The nanobody covered a mostly hydrophobic surface of its target, a lipocalin family protein from Nitrospirota. Its framework and CDR2 lay against a helical stretch, while CDR3 reached into a neighbouring hollow of strands and loops.

Target: MLKTLTMGVFCLMLGACSSVEPAGQLPTALSVDLSRYSGIWHEIARLPMWGQRNCVRSTAEYRLLDSGKVAVRNACTTSTGEEISIEGVATVVDPEHRAKLNVVFDQWAAKLVALLTSSEQGNYWILRVDPDYRLAIVGTPDRDYLWILARTPSIDEASYQDMVSFTQRLGFQTEHLIRAPVSAD

Starting nanobody: QVQLQESGGGLVQAGGSLRLSCAASGRFYSIDIMGWFRKAPGKEREFVAAINLDRGKTYYADSVKGRFAFSRDNAKNTVYLQMNSLKPEDTAVYYCVAIFVRPSNAFGIDLKVYWGQGTQVTVSS

The predicted pose of the binder on its target:
Amino acid sequence: MLKTLTMGVFCLMLGACSSVEPAGQLPTALSVDLSRYSGIWHEIARLPMWGQRNCVRSTAEYRLLDSGKVAVRNACTTSTGEEISIEGVATVVDPEHRAKLNVVFDQWAAKLVALLTSSEQGNYWILRVDPDYRLAIVGTPDRDYLWILARTPSIDEASYQDMVSFTQRLGFQTEHLIRAPVSAD
Amino acid sequence: QVQLQESGGGLVQAGGSLRLSCAASGRFYSIDIMGWFRKAPGKEREFVAAINLDRGKTYYADSVKGRFAFSRDNAKNTVYLQMNSLKPEDTAVYYCVAIFVRPSNAFGIDLKVYWGQGTQVTVSS
């Protein structure tokens, strides 16, 4: 077992408590309806990621399949105006909550990596989705990556700040968030 | 930047053996996977074999299973591909590939791929 419960506050007794870092526990949404989650999501903000380093605007499109898997198409527009995209398939790894998925993209290198490695806990964790499925937050279990998603290319500032505060409380490094530009469109 | 240096190619009679090597050098993050692809005239580049350098897990194309085997020298950042029972259809330019992986996520897998320059393997009938 790893680092123990020197994390957390046994405030119980008063000021002798040390903060115990959550032992890699990252809570997710309690229940997700993947058919309602389907459709197009716009990236409102993200933590830095090498694969998106040239993207100025990104979208993800999901479609729940009859098999229970999710078809994935991610796209971005680069600073030169070029559109690039990648397709993949996500598999649910937590059937009770359906908030943890493992995405494998249709690219030879990604398939090879997936074949030679194991991901039992998935790489796509839905941390929050609002009740009408218009806002969502997705992260990785190690908290290295985060996406704030919406059905529209932009959201009001109050909603944005609420989502940022939520992710900050979960331990993400929100000071590094890269916010998508507000489109004149 | 990662440089890959292949060696060990050449001409061999059917049934013979060759040992390819690929040495990685240069400034780089930890390499996660190394492997081999091959390209024969008139064919698309095809996967041959790969190894996860951290855990030692290997994967081989069906056409080479049982005949080809990986080994490695971690001190030299070098992998070897032992090629036995070679057939004329194994004739190709063999390319070393190195992949280093950043964590995978909702918008893609964050990885970098480097290729060697290739080494010719010719198997005469």
């Amino acid at each position: 077992m790893l680092k123990t419960l020197t994390m957390g506050v046994f405030c119980l007794m008063l000021g002798a408590c040390s903060s115990v870092e959550p032992a890699g526990q990252l809570p997710t949404a309690l229940s997700v309806d993947l058919s309602r989650y389907s459709g197009i999501w716009h990236e409102i903000a993200r933590l830095p990621m090498w694969g998106q380093r040239n993207c100025v605007r990104s979208t993800a499109e999901y479609r729940l399949l009859d098999s229970g898997k999710v078809a994935v198409r991610n796209a971005c527009t680069t600073s030169t105006g070029e559109e690039i995209s990648i397709e993949g398939v996500a598999t649910v790894v937590d059937p009770e909550h359906r908030a943890k998925l493992n995405v494998v993209f249709d690219q030879w290198a990604a398939k090879l990596v997936a074949l030679l490695t194991s991901s039992e806990q998935g790489n796509y964790w839905i941390l929050r989705v609002d009740p009408d499925y218009r806002l969502a937050i997705v992260g990785t279990p190690d908290r290295d990556y985060l996406w704030i998603l919406a059905r529209t290319p932009s959201i009001d500032e109050a909603s944005y700040q609420d989502m940022v505060s939520f992710t900050q409380r979960l331990g993400f490094q929100t000071e590094h968030l890269i916010r998508a530009p507000v489109s004149a469109d | 930047q990662v440089q890959l240096q292949e060696s060990g190619g050449g001409l061999v009679q059917a049934g013979g053996s060759l040992r390819l090597s690929c040495a990685a050098s240069g400034r780089f993050y930890s390499i996660d996977i190394m492997g081999w692809f091959r390209k024969a005239p008139g064919k698309e580049r095809e996967f041959v074999a790969a190894i996860n350098l951290d855990r030692g897990k290997t994967y081989y194309a069906d056409s080479v299973k049982g005949r080809f085997a990986f080994s490695r020298d971690n001190a030299k950042n070098t992998v070897y591909l032992q090629m036995n029972s070679l057939k004329p259809e194994d004739t190709a330019v063999y390319y070393c590939v190195a992949i280093f992986v950043r964590p995978s996520n909702a918008f893609g897998i964050d990885l970098k791929v480097y290729w060697g320059q290739g080494t010719q393997v010719t198997v005469s009938s």

Numbering runs sequentially along each chain, with no antibody scheme. Every structure, and every gain, loss or tie in binding, was a computational estimate rather than a measurement. All replacements were in the nanobody, and the starting design was the first baseline.

As far as predicted binding went, Ile33 to Phe with Ala50 to Lys was highly detrimental. In CDR1, Ile33 had touched target Val113 and Leu116, and in CDR2, Ala50 had rested on target Leu112. The mutant could not be placed reliably. Extra bulk or a buried charge against this nonpolar helix may have been responsible.

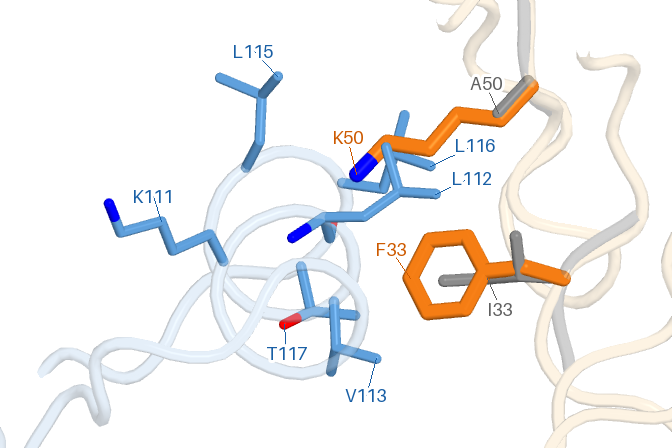
Ile33 to Phe and Ala50 to Lys, overlaid on the earlier pose near target Leu112, Val113 and Leu116, with old side chains gray, new ones orange and target residues blue. Dashes in these pictures mark polar contacts in a single prediction; the text follows the consensus of the predictions, so the two can differ.

The mutant with Lys57 to Arg, Tyr59 to Gln and Phe107 to Leu was predicted to bind about as strongly as the baseline. Arg57 stayed on target Leu116 but lacked lysine's hydrogen bond to the Leu115 backbone, and Gln59 still met Leu115. In CDR3, Leu107 kept target Thr59, Ala60 and Trp147 and added Glu43, giving up Gln52, Ser58, Asn74 and Leu149. The aromatic ring seemed dispensable.

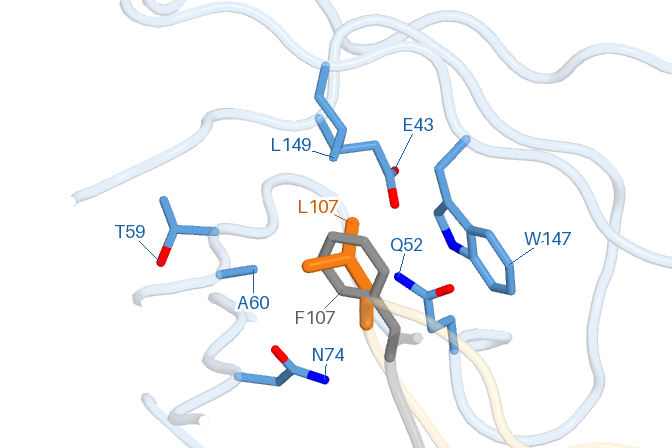
Phe107 to Leu among target Glu43, Thr59, Ala60 and Trp147.

Modelled next were Ile99 to Leu and Asp110 to Asn, which appeared to leave binding unaffected. Leu99 lay against target Trp108, as its isomer had. Asn110 traded contact with target Trp50 for a hydrogen bond to Tyr145, apparently an even exchange.

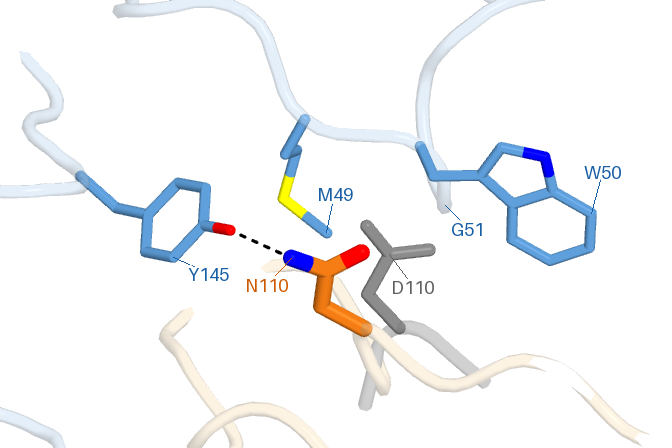
Asp110 to Asn beside target Trp50 and Tyr145.

With Asn105 to Ser, Phe107 to Trp and Asp110 to Phe, computed affinity came out even with the baseline. Ser105 left target Met49 and Trp147 and made a backbone hydrogen bond to Asn123. Trp107 held on to target Trp147 and reached Met49 and Ala75, while Phe110 took over the Trp50 contact. The larger aromatic surface brought no net gain.

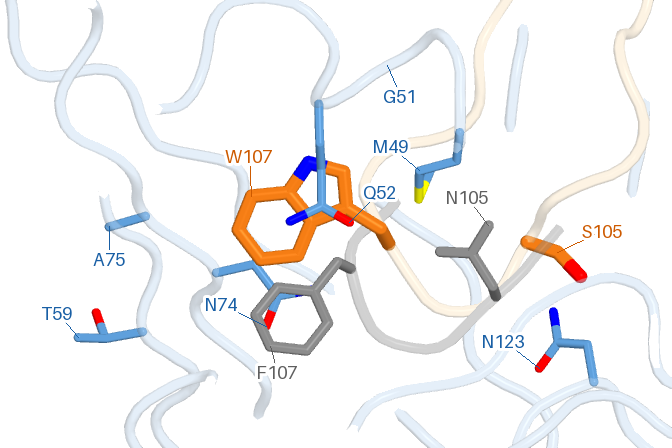
Phe107 to Trp and Asn105 to Ser near target Met49, Ala75 and Asn123.

For predicted binding, Tyr59 to Asp with Ala106 to Ser was neutral. Asp59 still touched target Leu115, suggesting that this CDR2 position tolerated varied chemistry. Ser106 preserved alanine's contact with target Tyr124 and its hydrogen bond to Asn74, which came from the backbone and needed no hydroxyl.

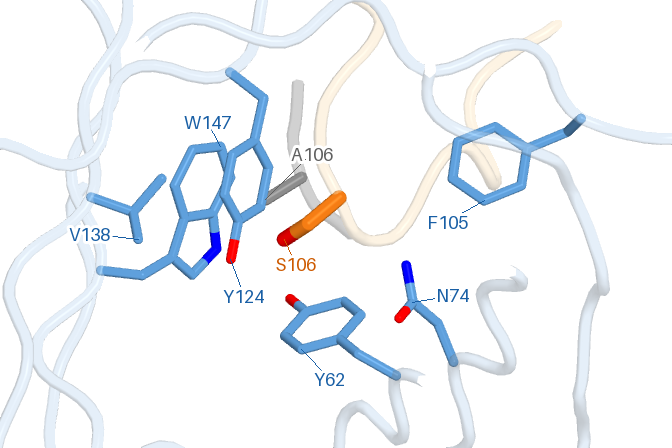
Ala106 to Ser near target Asn74 and Tyr124.

The mutant carrying Phe107 to Tyr and Asp110 to Gly seemed, by calculation, to match the baseline. Tyr107 retained target Gln52, Ala60, Asn74 and Trp147, whereas Gly110, with no side chain, only grazed Trp50 and Gly51. Nanobody Asn105 and Ala106 lost packing while Ile109 and Leu111 gained some, perhaps in compensation.

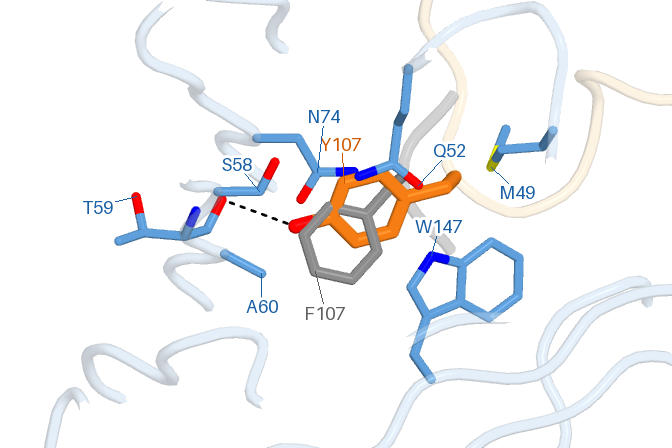
Phe107 to Tyr among target Gln52, Ala60, Asn74 and Trp147.

Ile33 to Leu, Pro103 to Ile and Phe107 to Met were modelled together and made no apparent difference to binding. Leu33 added target Leu112 to its helix contacts, and Ile103 sat on Tyr145 as proline had. Met107 touched just Ala60 and Trp147 of the target, so phenylalanine's wider reach seemed unnecessary.

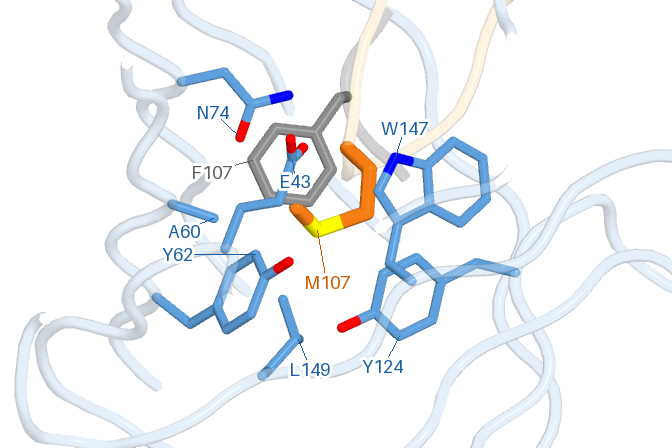
Phe107 to Met near target Ala60 and Trp147.

The predicted affinity of the Ser104 to Phe and Gly108 to Ala mutant was level with the baseline. Phe104 replaced a hydrogen bond to target Asn123 with packing on Asn123 and Val113. Gly108 had only brushed target Met49, Asn74 and Phe105, and alanine's methyl met Gly51, probably too little added surface to matter.

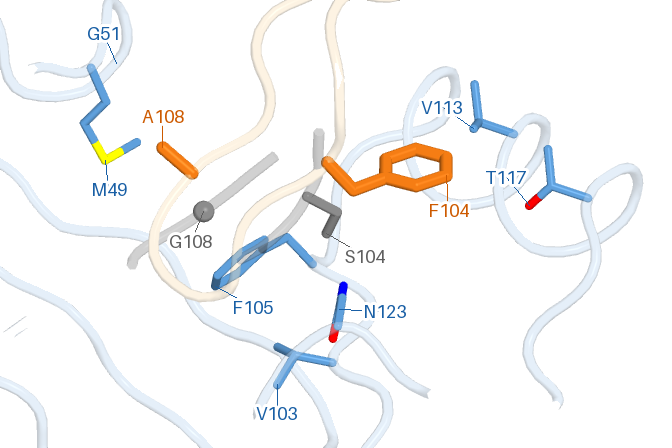
Ser104 to Phe and Gly108 to Ala near target Gly51, Val113 and Asn123.

In terms of computed binding, Ile99 to Val, Pro103 to Arg and Asn105 to Val were jointly neutral. Arg103 added a hydrogen bond to target Tyr145, and Val105 extended asparagine's contacts to Thr140 and Tyr145. The shorter Val99 no longer reached target Trp108, which may have cancelled those gains.

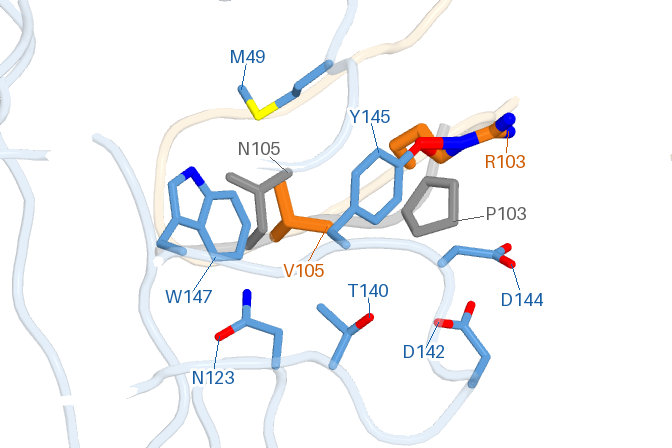
Asn105 to Val and Pro103 to Arg near target Thr140, Tyr145 and Trp147.

The Ala50 to Glu and Phe107 to Ala mutant was predicted to bind far more weakly than the baseline. No trustworthy pose emerged. Glutamate put a charge where alanine had met target Leu112, and Ala107 removed most of the side chain beside Trp147. Either could have done the damage, although both charged residues tried at position 50 had now accompanied a steep decline.

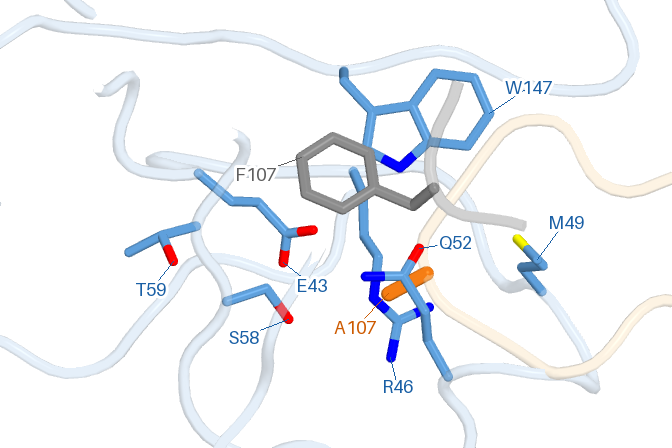
Phe107 to Ala, overlaid on the earlier pose near target Gln52, Thr59 and Trp147.

Ala106 to Pro with Gly108 to Met appeared in the model to enhance binding. Pro106 kept the backbone hydrogen bond to target Asn74 and the Tyr124 contact, adding Val103, Asn123 and Trp147. Where glycine had offered almost nothing, Met108 lay along target Gly51, Gln52, Asn74, Ala75 and Cys76. Nanobody Ile109 also gained target Ile86 and Phe105. Fuller packing and a stiffer loop were plausible causes, and this mutant became the baseline.

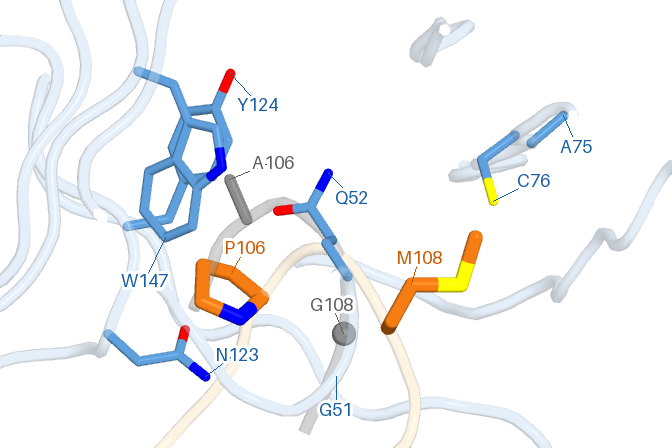
Ala106 to Pro and Gly108 to Met among target Gly51, Gln52, Cys76, Tyr124 and Trp147.

With Pro103 to Trp and Phe107 to Met, predicted affinity came out far ahead of the new baseline. Position 103 moved from target Tyr145 to Trp50 and Gly51, and nanobody Asn105 picked up Tyr145. Met107 kept a backbone hydrogen bond to target Asn74 and contacts with Tyr124 and Trp147, shedding Ala60 and Leu149, while Pro106 lost its own bond to Asn74. Met107 had appeared earlier in a neutral mutant, hinting at the indole or the altered loop as the cause, but neither replacement was tested alone. Both were carried forward.

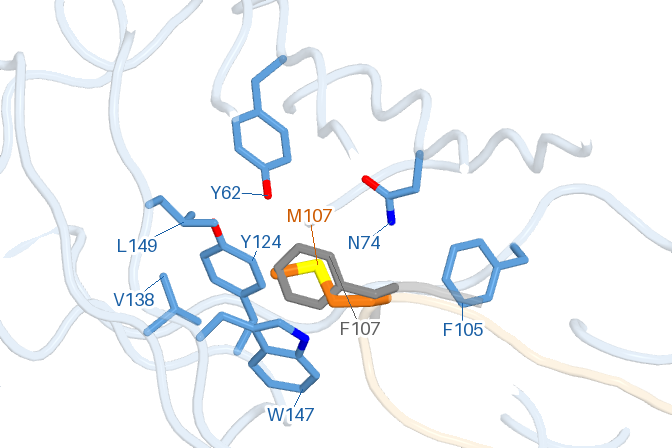
Phe107 to Met near target Asn74, Tyr124 and Trp147.

For computed binding, Val97 to Leu, Ser104 to Gly and Met108 to Leu were strongly detrimental. Positions 97 and 104 remained marginal to target Trp108 and Tyr145, respectively, and position 108 shifted from target Ile84 to Ile86. Nanobody Ile99 lost its hold on target Trp108 and Ala109. Glycine may have loosened the loop, but the contacts did not single out a cause.

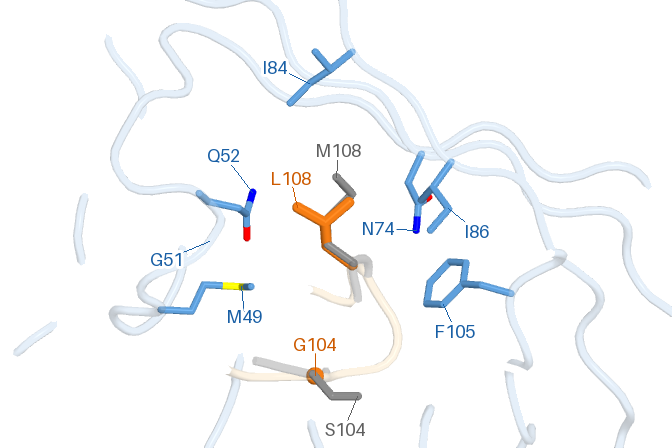
Met108 to Leu and Ser104 to Gly near target Ile84, Ile86 and Phe105.

The mutant with Ile99 to Tyr and Trp103 to Ser was expected to bind much less strongly than the baseline. Its position on the target was uncertain. Tyrosine may have been too large for isoleucine's place against target Trp108 and Ala109, and serine too short to replace the indole on Trp50 and Gly51.

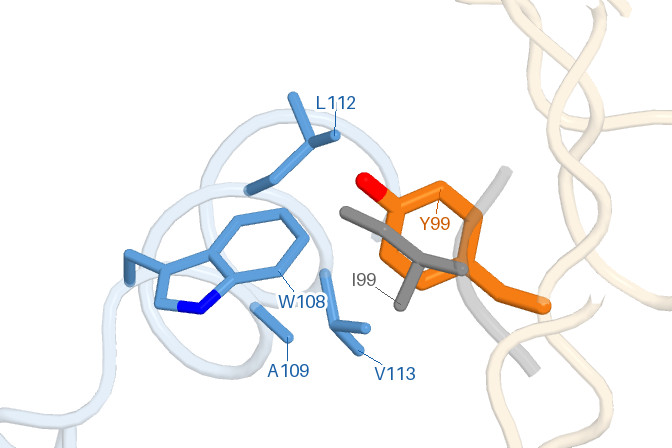
Ile99 to Tyr beside target Trp108 and Ala109.

Modelling Trp103 to Gln, Asn105 to Thr and Ile109 to Val suggested enhanced binding. Gln103 packed against target Met49 and Trp50 and hydrogen-bonded to Tyr145 and the backbone of Trp50 and Gly51. Thr105 added target Met49 to Tyr145 and Trp147, while Val109 kept Phe105 but left Ala110. Nanobody Asp110 gained a hydrogen bond to target Trp50. An amide seemed well suited to this loop's polar backbone, though the credit could not be divided. All three replacements were kept.

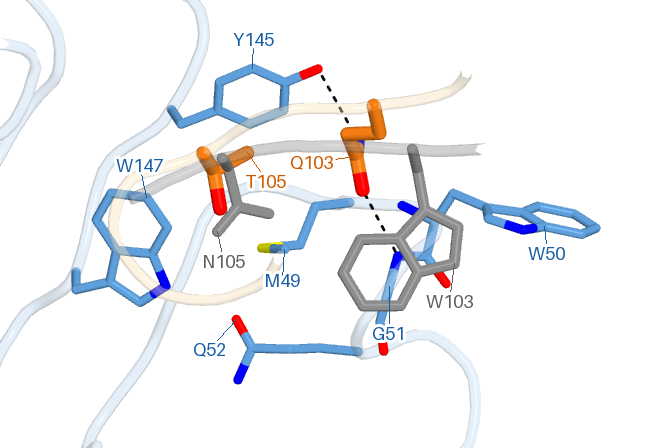
Trp103 to Gln and Asn105 to Thr near target Met49, Trp50, Gly51 and Tyr145.

That mutant was the best overall, predicted to bind far better than the start and with a confidently modelled interface. It carried Gln103, Thr105, Pro106, Met107, Met108 and Val109, all in CDR3.

Final nanobody: QVQLQESGGGLVQAGGSLRLSCAASGRFYSIDIMGWFRKAPGKEREFVAAINLDRGKTYYADSVKGRFAFSRDNAKNTVYLQMNSLKPEDTAVYYCVAIFVRQSTPMMVDLKVYWGQGTQVTVSS

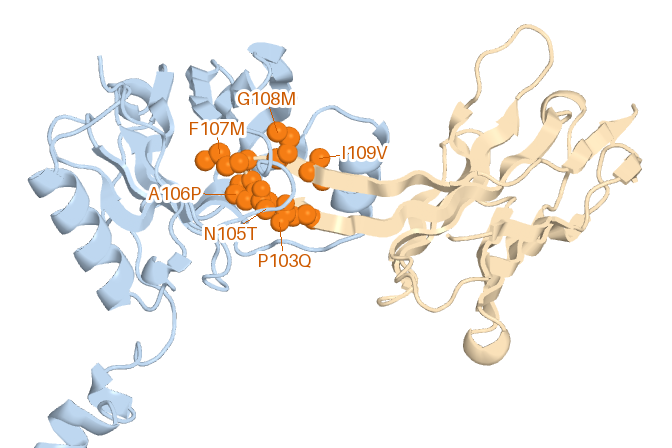
The final complex, with the target pale blue, the nanobody pale orange and side chains that differ from the start as orange spheres.

The predictions favored a close nonpolar fit along the target's helix. Nanobody Phe37, Ile99, Val113 and Trp115 surrounded target Trp108, Phe47 and Ala50 met Leu112, and Ile33 covered Leu116. Nanobody Asn52 and Lys57 added hydrogen bonds to the target's backbone.

Within CDR3, they favored a side chain at 103 long enough to reach target Trp50 and Gly51, ideally with hydrogen bonds, and compact residues at 105 and 106, here threonine and proline, against Tyr145, Tyr124 and Trp147. Position 107 accepted several sizeable hydrophobic side chains, methionine suited 108, and 59 and 110 were permissive.

The changes to avoid, each seen only in combination, were charge at 50, aromatics at 33 or 99, very small residues at 103 or 107, and the trio of Leu97, Gly104 and Leu108.